User: My target is elongation factor P from Deinococcus deserti, a protein that helps ribosomes translate runs of proline. The binder is an antibody Fv.

Target sequence: MISVTELRNGTKVEMDGGLWECLDYSHLKMGRGGAKVVTKFRNMETGSIVDRTFNSGEKLQDIYVEGKKMQYLYKDGADFMFMDMDTFEQVILPPSLVGDAAKFMKENTEVEVAMYGEKALTITLPNQVILKIVETDPGVRGDTVSGGTKPAKLETGAVVQVPLFVEQDTNVKVDTRTGQYLSRA

Starting design: VH: QVQLVQSGAEVKKPGASVKVSCKASGYTFTDDDINWMRQAPGQGLEWMGWIDPENGETTYADKFQGRVTFTLDTSISTAYMELSRLRSDDTAVYYCARENKKSSPSAFDKWGQGTLVTVSS VL: DVVMTQSPLSLPVTLGQPASISCRSSQSLQKNPSFTFLHWYLQKPGQSPQLLIYLASRRFWGVPDRFSGSGSGTDFTLKISRVEAEDVGVYYCMQESEAPFTFGQGTKLEIK

Predicted starting complex, target first:
């Protein structure tokens, strides 16, 4: 338990039936009767952002969320198998947690999993990954004119737009946050 | 729907007290603070203070400290403002307002209809 | 106390034209990147105030998008892109950065 006056950016709490991270806060002085703390929180499970105001006498249940490094091993049916990089134990993560990350996650990709006790909250890919193109139209030799792109299917099944000169079986660097081609690798 | 319904107009003599009620509906009364403002005829708004309905904690503007008291009856979702030792310059419309803690922090997103208090000799 | 100064105090506007109201505070209302403690209210004739804009620029639920707020620090503006007859009333800015909470003098908007 912490006082709301102890909230700082990055403080993590359990409140309103959810797990939340403080993104910003401001103390308002209210004359003789106390203070208010106006805050911005992000839900650690859904990503939604809310503002909350607390009176200075309120307390919140602080929590510890651990970032664990894990390595994607393989998919077994609908389930995704990972290895905890500290313990080397295999861990199954459900499709609902992996979500859209599967679009850019090949075997041996390292990820960070936010853990609250044994509960996995979110999965974070590296900002950039190297993935092989498995299907695209034939490349245009020597084409360097900007503005021309074509769809390319990655080994993970995702489709990205690439320059016309990029060929099938090329390894490409992709931004996992935007889903955009960055360069050939 | 969120509503704040205030008690009716009052006429008082100098030196008396007045108690204005503010009945809330359409939300969980203890979730949000109740602020009190007043507006003298033809004039702007003046903040008087607030009360936390969850624990009864109050804050009074220094100008009103010692003359104003905020109270609650949570069983009927009602806040009260009592102003004592009334003077003619206390003639005003008195408003209660909800301070939303969850969606519009520090803003007064719902106001009562106002209660005219006239102080005359 | 934080002093809030509005201008103009009287604002006659032709129906359908834009309107702009200025509010200045005697000290900064911005406490951090996320929060600027400046709110705008409209008091229509014979009614209690209603919230329009909170935290300088956030439009309250149900407020038409012709209303917008801007500014930071000490200088703030409320804009109405096309004034309608229902916009008549007195507009107040309020600071909530420091008690006592204080209001501007009000700007009376009228259709001429």
């Amino acid at each position: 338990m912490i006082s709301v006056t102890e909230l700082r950016n990055g403080t993590k709490v359990e409140m309103d039936g959810g797990l939340w991270e403080c993104l910003d806060y401001s103390h308002l002085k209210m004359g003789r009767g106390g203070a208010k703390v106006v805050t911005k929180f992000r839900n650690m499970e859904t990503g939604s952002i809310v503002d909350r105001t607390f009176n200075s006498g309120e307390k919140l249940q602080d929590i510890y969320v651990e970032g664990k490094k894990m390595q994607y091993l393989y998919k077994d049916g609908a389930d995704f198998m990972f290895m905890d990089m500290d313990t080397f134990e295999q861990v199954i993560l459900p499709p609902s947690l992996v979500g859209d990350a599967a679009k850019f996650m090949k075997e041996n990709t390292e990820v960070e999993v936010a853990m609250y006790g044994e509960k996995a909250l979110t999965i974070t890919l590296p900002n950039q990954v190297i993935l092989k193109i498995v299907e695209t139209d034939p490349g245009v030799r020597g084409d360097t004119v900007s503005g021309g792109t074509k769809p390319a299917k990655l080994e993970t099944g995702a489709v990205v737009q690439v320059p016309l000169f990029v060929e099938q079986d090329t390894n490409v660097k992709v931004d996992t946050r935007t889903g955009q081609y960055l360069s050939r690798a | 729907q969120v509503q704040l319904v205030q008690s009716g107009a009052e006429v008082k003599k100098p030196g008396a007290s007045v108690k204005v009620s503010c009945k809330a509906s359409g939300y969980t009364f203890t979730d949000d603070d109740i602020n009190w403002m007043r507006q003298a005829p033809g004039q702007g708004l003046e903040w008087m203070g607030w009360i936390d309905p969850e624990n009864g904690e109050t804050t009074y503007a220094d100008k009103f400290q010692g003359r104003v008291t905020f109270t609650l009856d949570t069983s009927i979702s009602t806040a009260y403002m009592e102003l004592s030792r009334l003077r003619s310059d206390d003639t005003a419309v008195y408003y209660c307002a909800r301070e939303n803690k969850k969606s519009s922090p520090s803003a007064f997103d719902k106001w009562g209809q106002g209660t005219l208090v006239t102080v005359s000799s | 106390d934080v002093v809030m100064t509005q201008s103009p105090l009287s604002l006659p506007v032709t129906l359908g034209q834009p309107a702009s109201i200025s509010c200045r505070s005697s000290q900064s209302l911005q406490k951090n990147p996320s929060f600027t403690f400046l709110h705008w209210y409209l008091q229509k004739p014979g009614q209690s105030p209603q919230l329009l804009i909170y935290l300088a620029s956030r439009r309250f639920w149900g407020v038409p998008d012709r209303f917008s707020g801007s500014g930071s620090g000490t200088d703030f503006t409320l804009k109405i892109s096309r004034v309608e007859a229902e916009d008549v009333g007195v507009y107040y800015c309020m600071q909530e950065s420091e008690a006592p909470f204080t209001f501007g003098q009000g700007t009376k908007l009228e259709i001429k």

What is the site like?

Expert: It lies mostly on strands. The target's L28, M30 and V38 offer a hydrophobic surface, accompanied by polar S26, T53 and N55, acidic D24, D51 and E58, and basic K36, K40 and R52. Residues are numbered sequentially along each chain, without an antibody numbering scheme. All the structures and changes in binding here come from computation, not measurement.

User: What does light-chain N32S do?

Expert: It is predicted to stabilize the complex. In CDR-L1, the asparagine rests against target D24 and hydrogen-bonds to it and to the backbone of target Y25. Serine keeps a bond to D24 and exchanges the Y25 bond for one to target S26, while light-chain S34 gains a hydrogen bond to target K40. The shorter side chain may fit this polar patch more comfortably. This variant becomes the current lead.

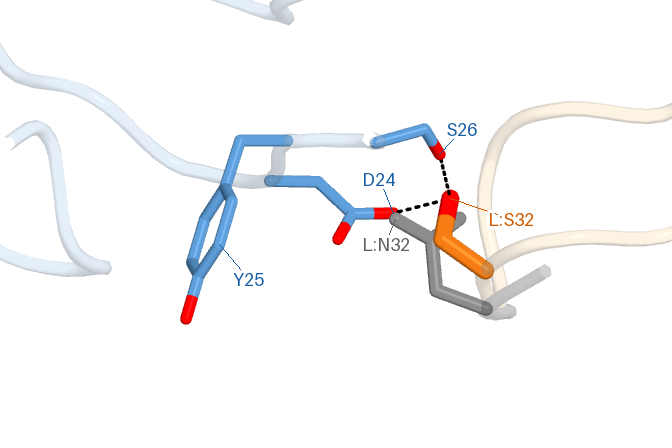
Light-chain N32S beside target D24, Y25 and S26, with the old side chain in gray, the new one in orange and target residues in blue. The close-ups each come from a single predicted structure, whose polar contacts are dashed; a bond that most other predictions lack is treated as absent in the text.

User: What about light-chain P33K, next door?

Expert: The modelled interaction is essentially unchanged, so the current lead stays. Proline and lysine both only graze target D24, and the added positive charge forms no salt bridge with it. The hydrogen bond from light-chain S34 to target K40 disappears, which suggests that this bond contributes little.

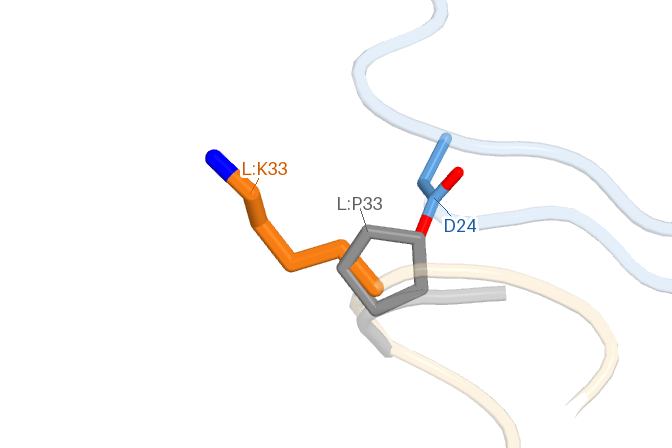
Light-chain P33K with target D24.

User: How does heavy-chain D52N fare?

Expert: It ranks about level with the current lead and is not kept. The CDR-H2 aspartate hydrogen-bonds to target N55, whereas asparagine hardly reaches it. Heavy-chain K101 picks up a hydrogen bond to that same target residue, so one contact may compensate for the other.

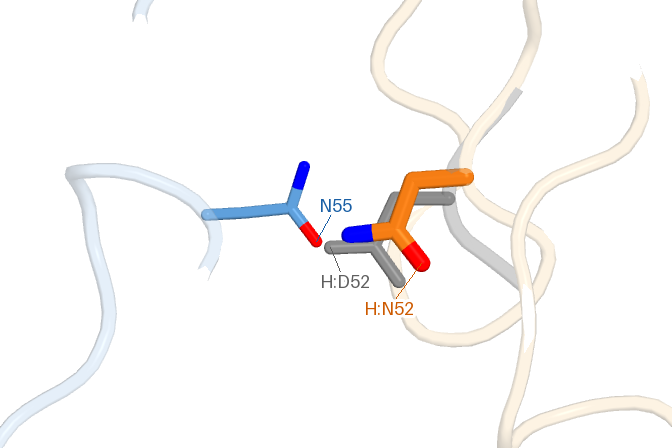
Heavy-chain D52N with target N55.

User: And heavy-chain E57T + light-chain S34R?

Expert: This variant is far less likely to bind, by the model, and the current lead stands. Before the edits, heavy-chain E57 in CDR-H2 only brushes target G33. Light-chain S34 is more involved: it sits against target D24, hydrogen-bonds to it through both backbone and side chain, and also bonds to target K40.

The variant cannot be placed reliably on the target, so its new contacts are unknown. A long, positive arginine could crowd the site or be repelled by target K40, but the loss cannot be assigned to either edit alone.

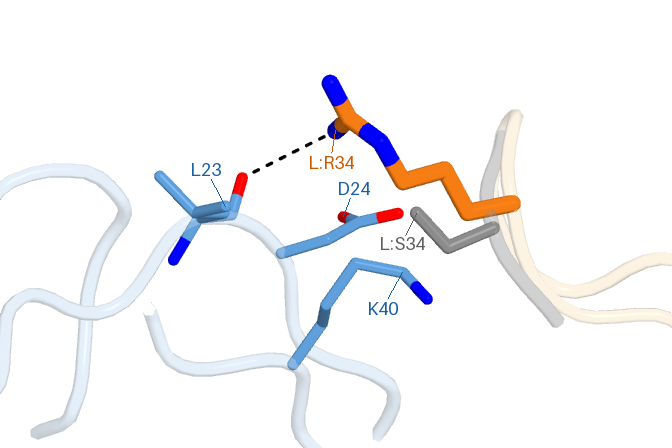
Light-chain S34R with target L23, D24 and K40.

User: What happens with heavy-chain K101A + light-chain S32I?

Expert: The pair is predicted to destabilize the complex greatly, and neither edit is carried forward. In the current lead, heavy-chain K101 in CDR-H3 lies against target T53, shares a backbone hydrogen bond with it and forms a salt bridge with target E58. Light-chain S32 hydrogen-bonds to target D24 and S26.

No dependable structure emerges for this variant. Alanine lacks the charge for the salt bridge and isoleucine lacks serine's hydroxyl, so polar contacts probably suffer on both chains, though each edit's share is unclear.

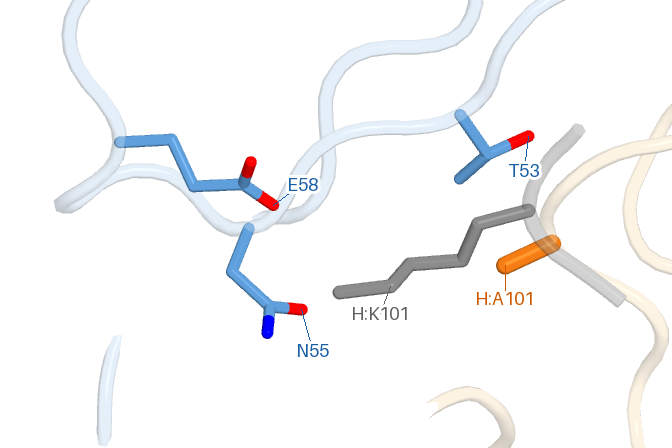
Heavy-chain K101A with target T53, N55 and E58.

User: What does light-chain S34Y do?

Expert: The modelled interaction gets weaker. Tyrosine leans on target D24 and K40 but makes none of serine's hydrogen bonds, including the one from the backbone. Since the K40 bond goes at no evident cost in the light-chain P33K variant, losing the bonds to target D24 is the likelier cause. The current lead keeps its serine.

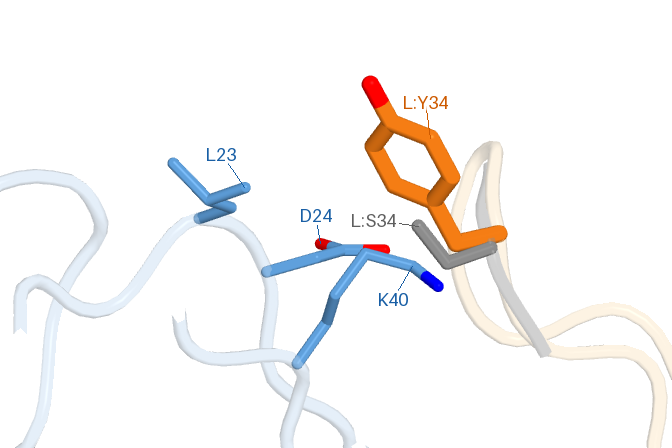
Light-chain S34Y with target L23, D24 and K40.

User: How about light-chain E96S?

Expert: It ranks higher and becomes the current lead, with light-chain N32S retained. The residue's own contacts do not explain this: the CDR-L3 glutamate only skims target L28 and M30, and serine only skims L28.

The new contacts appear in CDR-H2, where heavy-chain W50 now presses against target M30 and heavy-chain T59 hydrogen-bonds to that residue's backbone. One possibility is that removing a charge beside a hydrophobic patch lets the surfaces settle together, since taking water away from a carboxylate is costly.

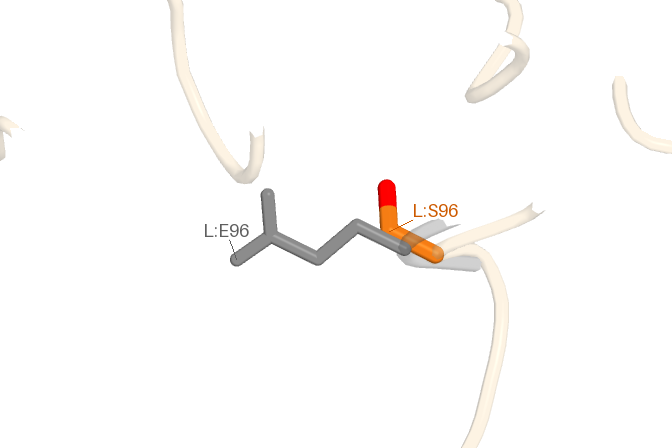
Light-chain E96S, with no target residue near enough to be drawn.

User: And light-chain A99E, in the same loop?

Expert: By the model, this variant is less likely to bind. Alanine contacts target M30, and its backbone hydrogen-bonds to the backbone of target K29. Glutamate still contacts M30 but loses the K29 bond, bonding instead to the backbone of target G31. The hydrogen bonds from heavy-chain T59 to target M30 and from light-chain S32 to target S26 also go. The larger, charged side chain may pull the loop out of its backbone pairing. The current lead is unchanged.

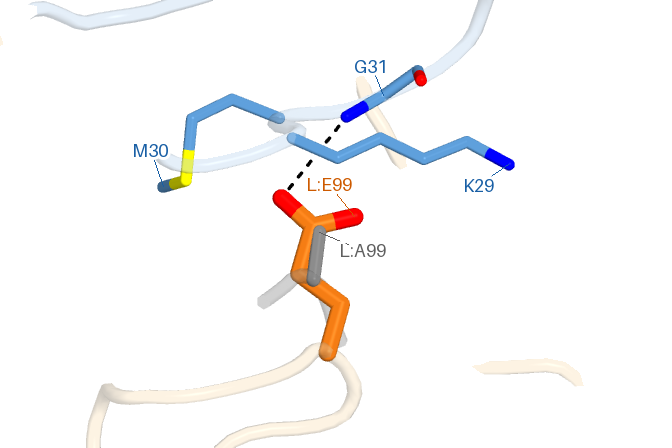
Light-chain A99E with target K29, M30 and G31.

User: What comes of heavy-chain K101S?

Expert: It is predicted to destabilize the complex, so lysine stays. Serine preserves both the backbone hydrogen bond and the packing with target T53, but the salt bridge to target E58 is gone. That points to lysine's reach and positive charge as useful in their own right. It also fits the earlier variant containing heavy-chain K101A, without showing how much of that larger loss comes from this position.

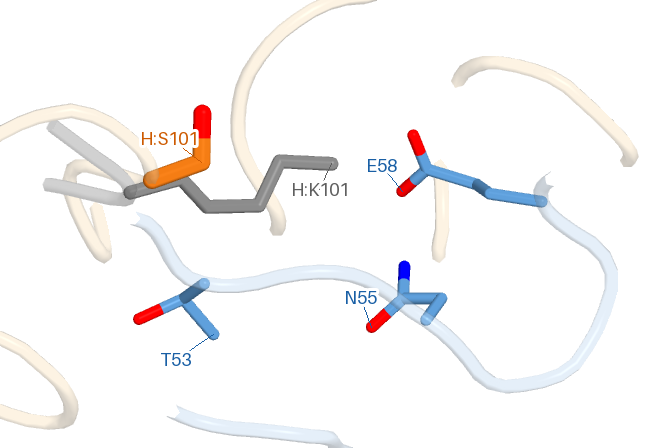
Heavy-chain K101S with target T53, N55 and E58.

User: How does light-chain S32D compare?

Expert: It ranks lower than the current lead and is dropped. Aspartate keeps the hydrogen bond to target S26 but loses the one to target D24, and now sets its negative charge against that residue's carboxylate. Heavy-chain W50 and T59 also lose their contacts with target M30. Repulsion is a plausible cause. With serine also outranking asparagine, this position seems to suit a small, neutral hydrogen-bond donor.

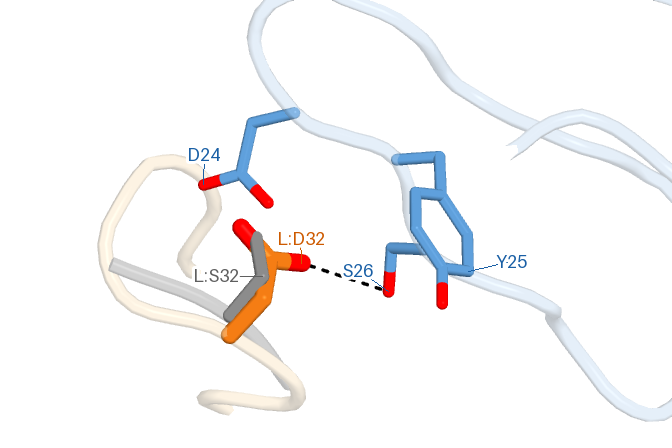
Light-chain S32D with target D24, Y25 and S26.

User: What about heavy-chain S106M + light-chain A99G?

Expert: The modelled interaction gets stronger, and both edits join the current lead. In CDR-H3, heavy-chain S106 scarcely meets target L28 and V38, whereas methionine spreads across target L28, M30, K36 and V38. Its flexible, nonpolar side chain is a reasonable match for that surface. Light-chain G99 gives up alanine's contact with target M30 but retains the backbone bond to target K29.

Elsewhere, heavy-chain K102 gains a salt bridge with target D16 and light-chain K31 settles against target L28, while heavy-chain T59 loses its bond to target M30. Because the edits arrive together, neither can take the credit alone.

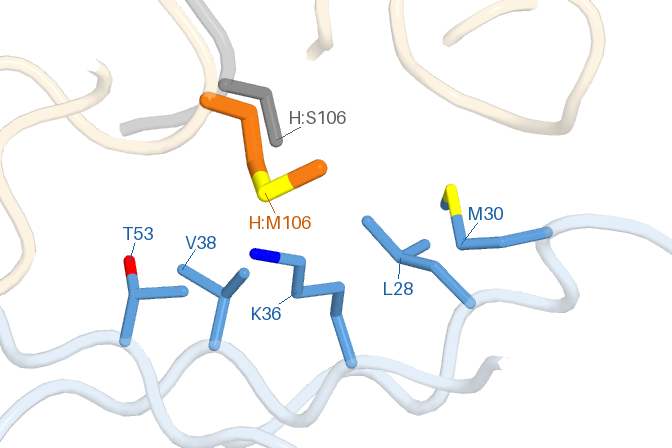
Heavy-chain S106M with target L28, M30, K36, V38 and T53.

User: What does heavy-chain S103N do?

Expert: Predicted stability stays about the same, and the edit is not adopted. This CDR-H3 serine has only a glancing contact with target D51, and asparagine makes no consistent contact with the target. The position appears peripheral.

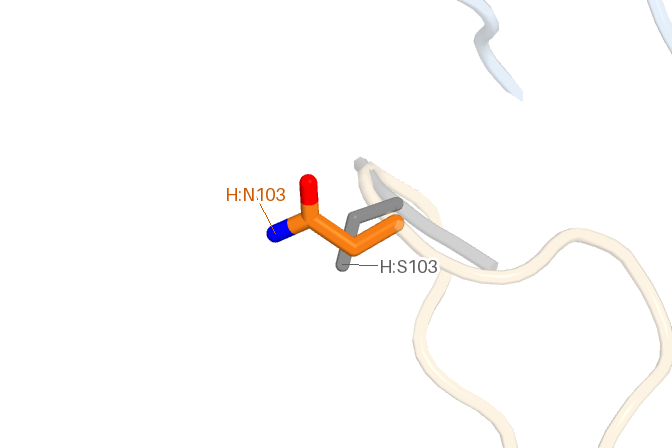
Heavy-chain S103N, with no target residue near enough to be drawn.

User: And heavy-chain D33L + light-chain P33N?

Expert: The model makes this variant less likely to bind, so the current lead holds. Heavy-chain D33 in CDR-H1 forms a salt bridge with target K36 and a hydrogen bond to target N55, and leucine merely grazes them. Heavy-chain K101 also loses its packing with target T53 and its salt bridge with target E58, while heavy-chain K102 comes close to the like charge of target R52.

Light-chain position 33 hardly touches target D24 with either residue and tolerates lysine in the earlier variant. The heavy-chain edit is therefore the stronger suspect, although no variant isolates it.

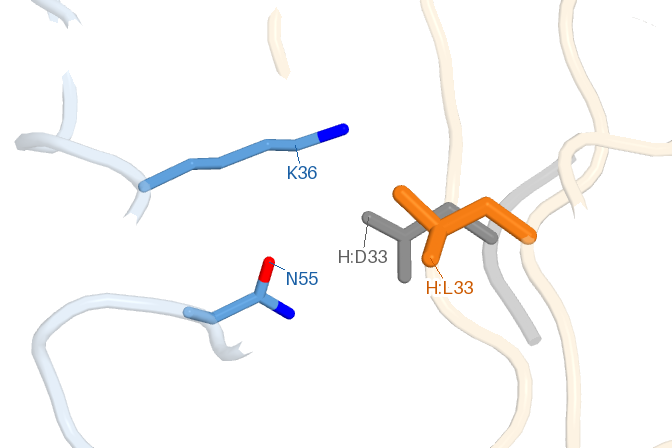
Heavy-chain D33L with target K36 and N55.

User: How does light-chain F101Y fare?

Expert: It ranks about even with the current lead, which keeps phenylalanine. Either aromatic ring at this CDR-L3 position rests on target M30, and tyrosine's hydroxyl gains no hydrogen bond to the target.

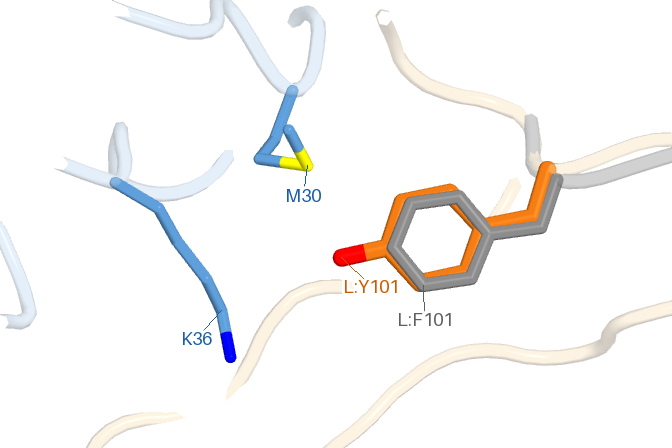
Light-chain F101Y with target M30 and K36.

User: What happens with heavy-chain M106V?

Expert: The modelled interaction holds roughly steady, and methionine stays. Valine keeps the packing with target K36 but loses it with target L28, M30 and V38, and heavy-chain D52 ends up near the like charge of target E58. These contacts do not explain the even result. It suggests that methionine's broad packing is not essential, and cautions against crediting that packing for the earlier paired gain.

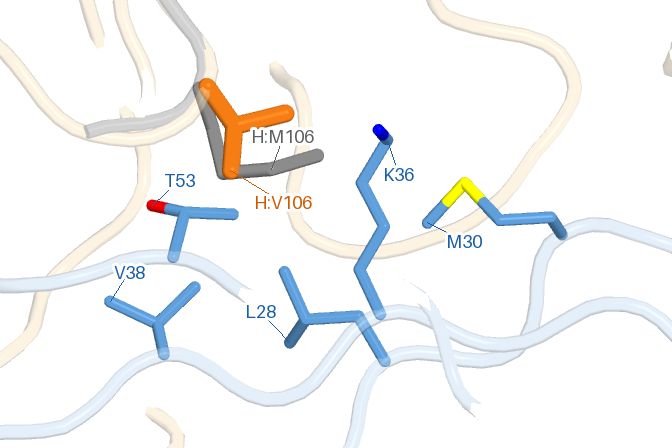
Heavy-chain M106V with target L28, M30, K36, V38 and T53.

User: Which design ranks highest overall?

Expert: The variant with heavy-chain S106M + light-chain N32S + light-chain E96S + light-chain A99G. By the model it is far more likely to bind than the starting design, though confidence in its predicted interface is moderate.

Final design: VH: QVQLVQSGAEVKKPGASVKVSCKASGYTFTDDDINWMRQAPGQGLEWMGWIDPENGETTYADKFQGRVTFTLDTSISTAYMELSRLRSDDTAVYYCARENKKSSPMAFDKWGQGTLVTVSS VL: DVVMTQSPLSLPVTLGQPASISCRSSQSLQKSPSFTFLHWYLQKPGQSPQLLIYLASRRFWGVPDRFSGSGSGTDFTLKISRVEAEDVGVYYCMQSSEGPFTFGQGTKLEIK

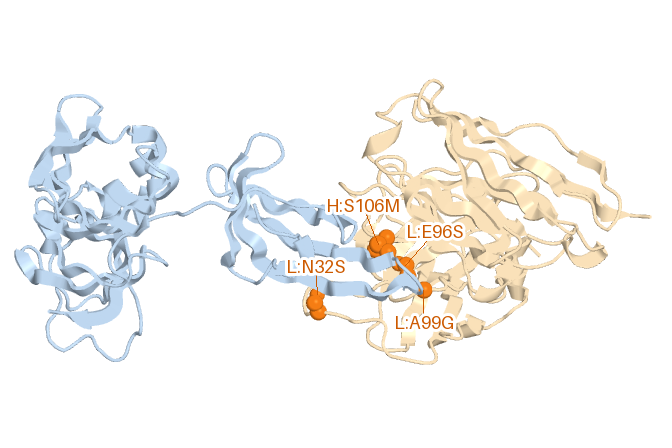
The whole final complex, with the target in pale blue, the binder in pale orange and side chains that differ from the start as orange spheres.

User: What does this target want from a binder?

Expert: The predictions favor small, neutral hydrogen-bonding side chains facing target D24, namely serine at light-chain positions 32 and 34. They also favor complementary charges: heavy-chain K101 for target E58 and, less directly supported, heavy-chain D33 for target K36. Heavy-chain E99, heavy-chain K102 and light-chain R58 form further salt bridges with target K36, D16 and D51 respectively, but no variant tests them.

Around target L28, M30 and V38, the modelled interface uses aromatic and nonpolar residues: heavy-chain W50 and P105 and light-chain F35, F37 and F101, with tyrosine comparable at the last. Methionine and valine rank alike at heavy-chain position 106. Nearby, the predictions favor small, uncharged residues at light-chain positions 96 and 99, with the backbone bond to target K29 preserved.

They disfavor aspartate at light-chain position 32, bulk at light-chain position 34, glutamate at light-chain positions 96 and 99, and edits that remove the salt bridges to target E58 or, probably, K36.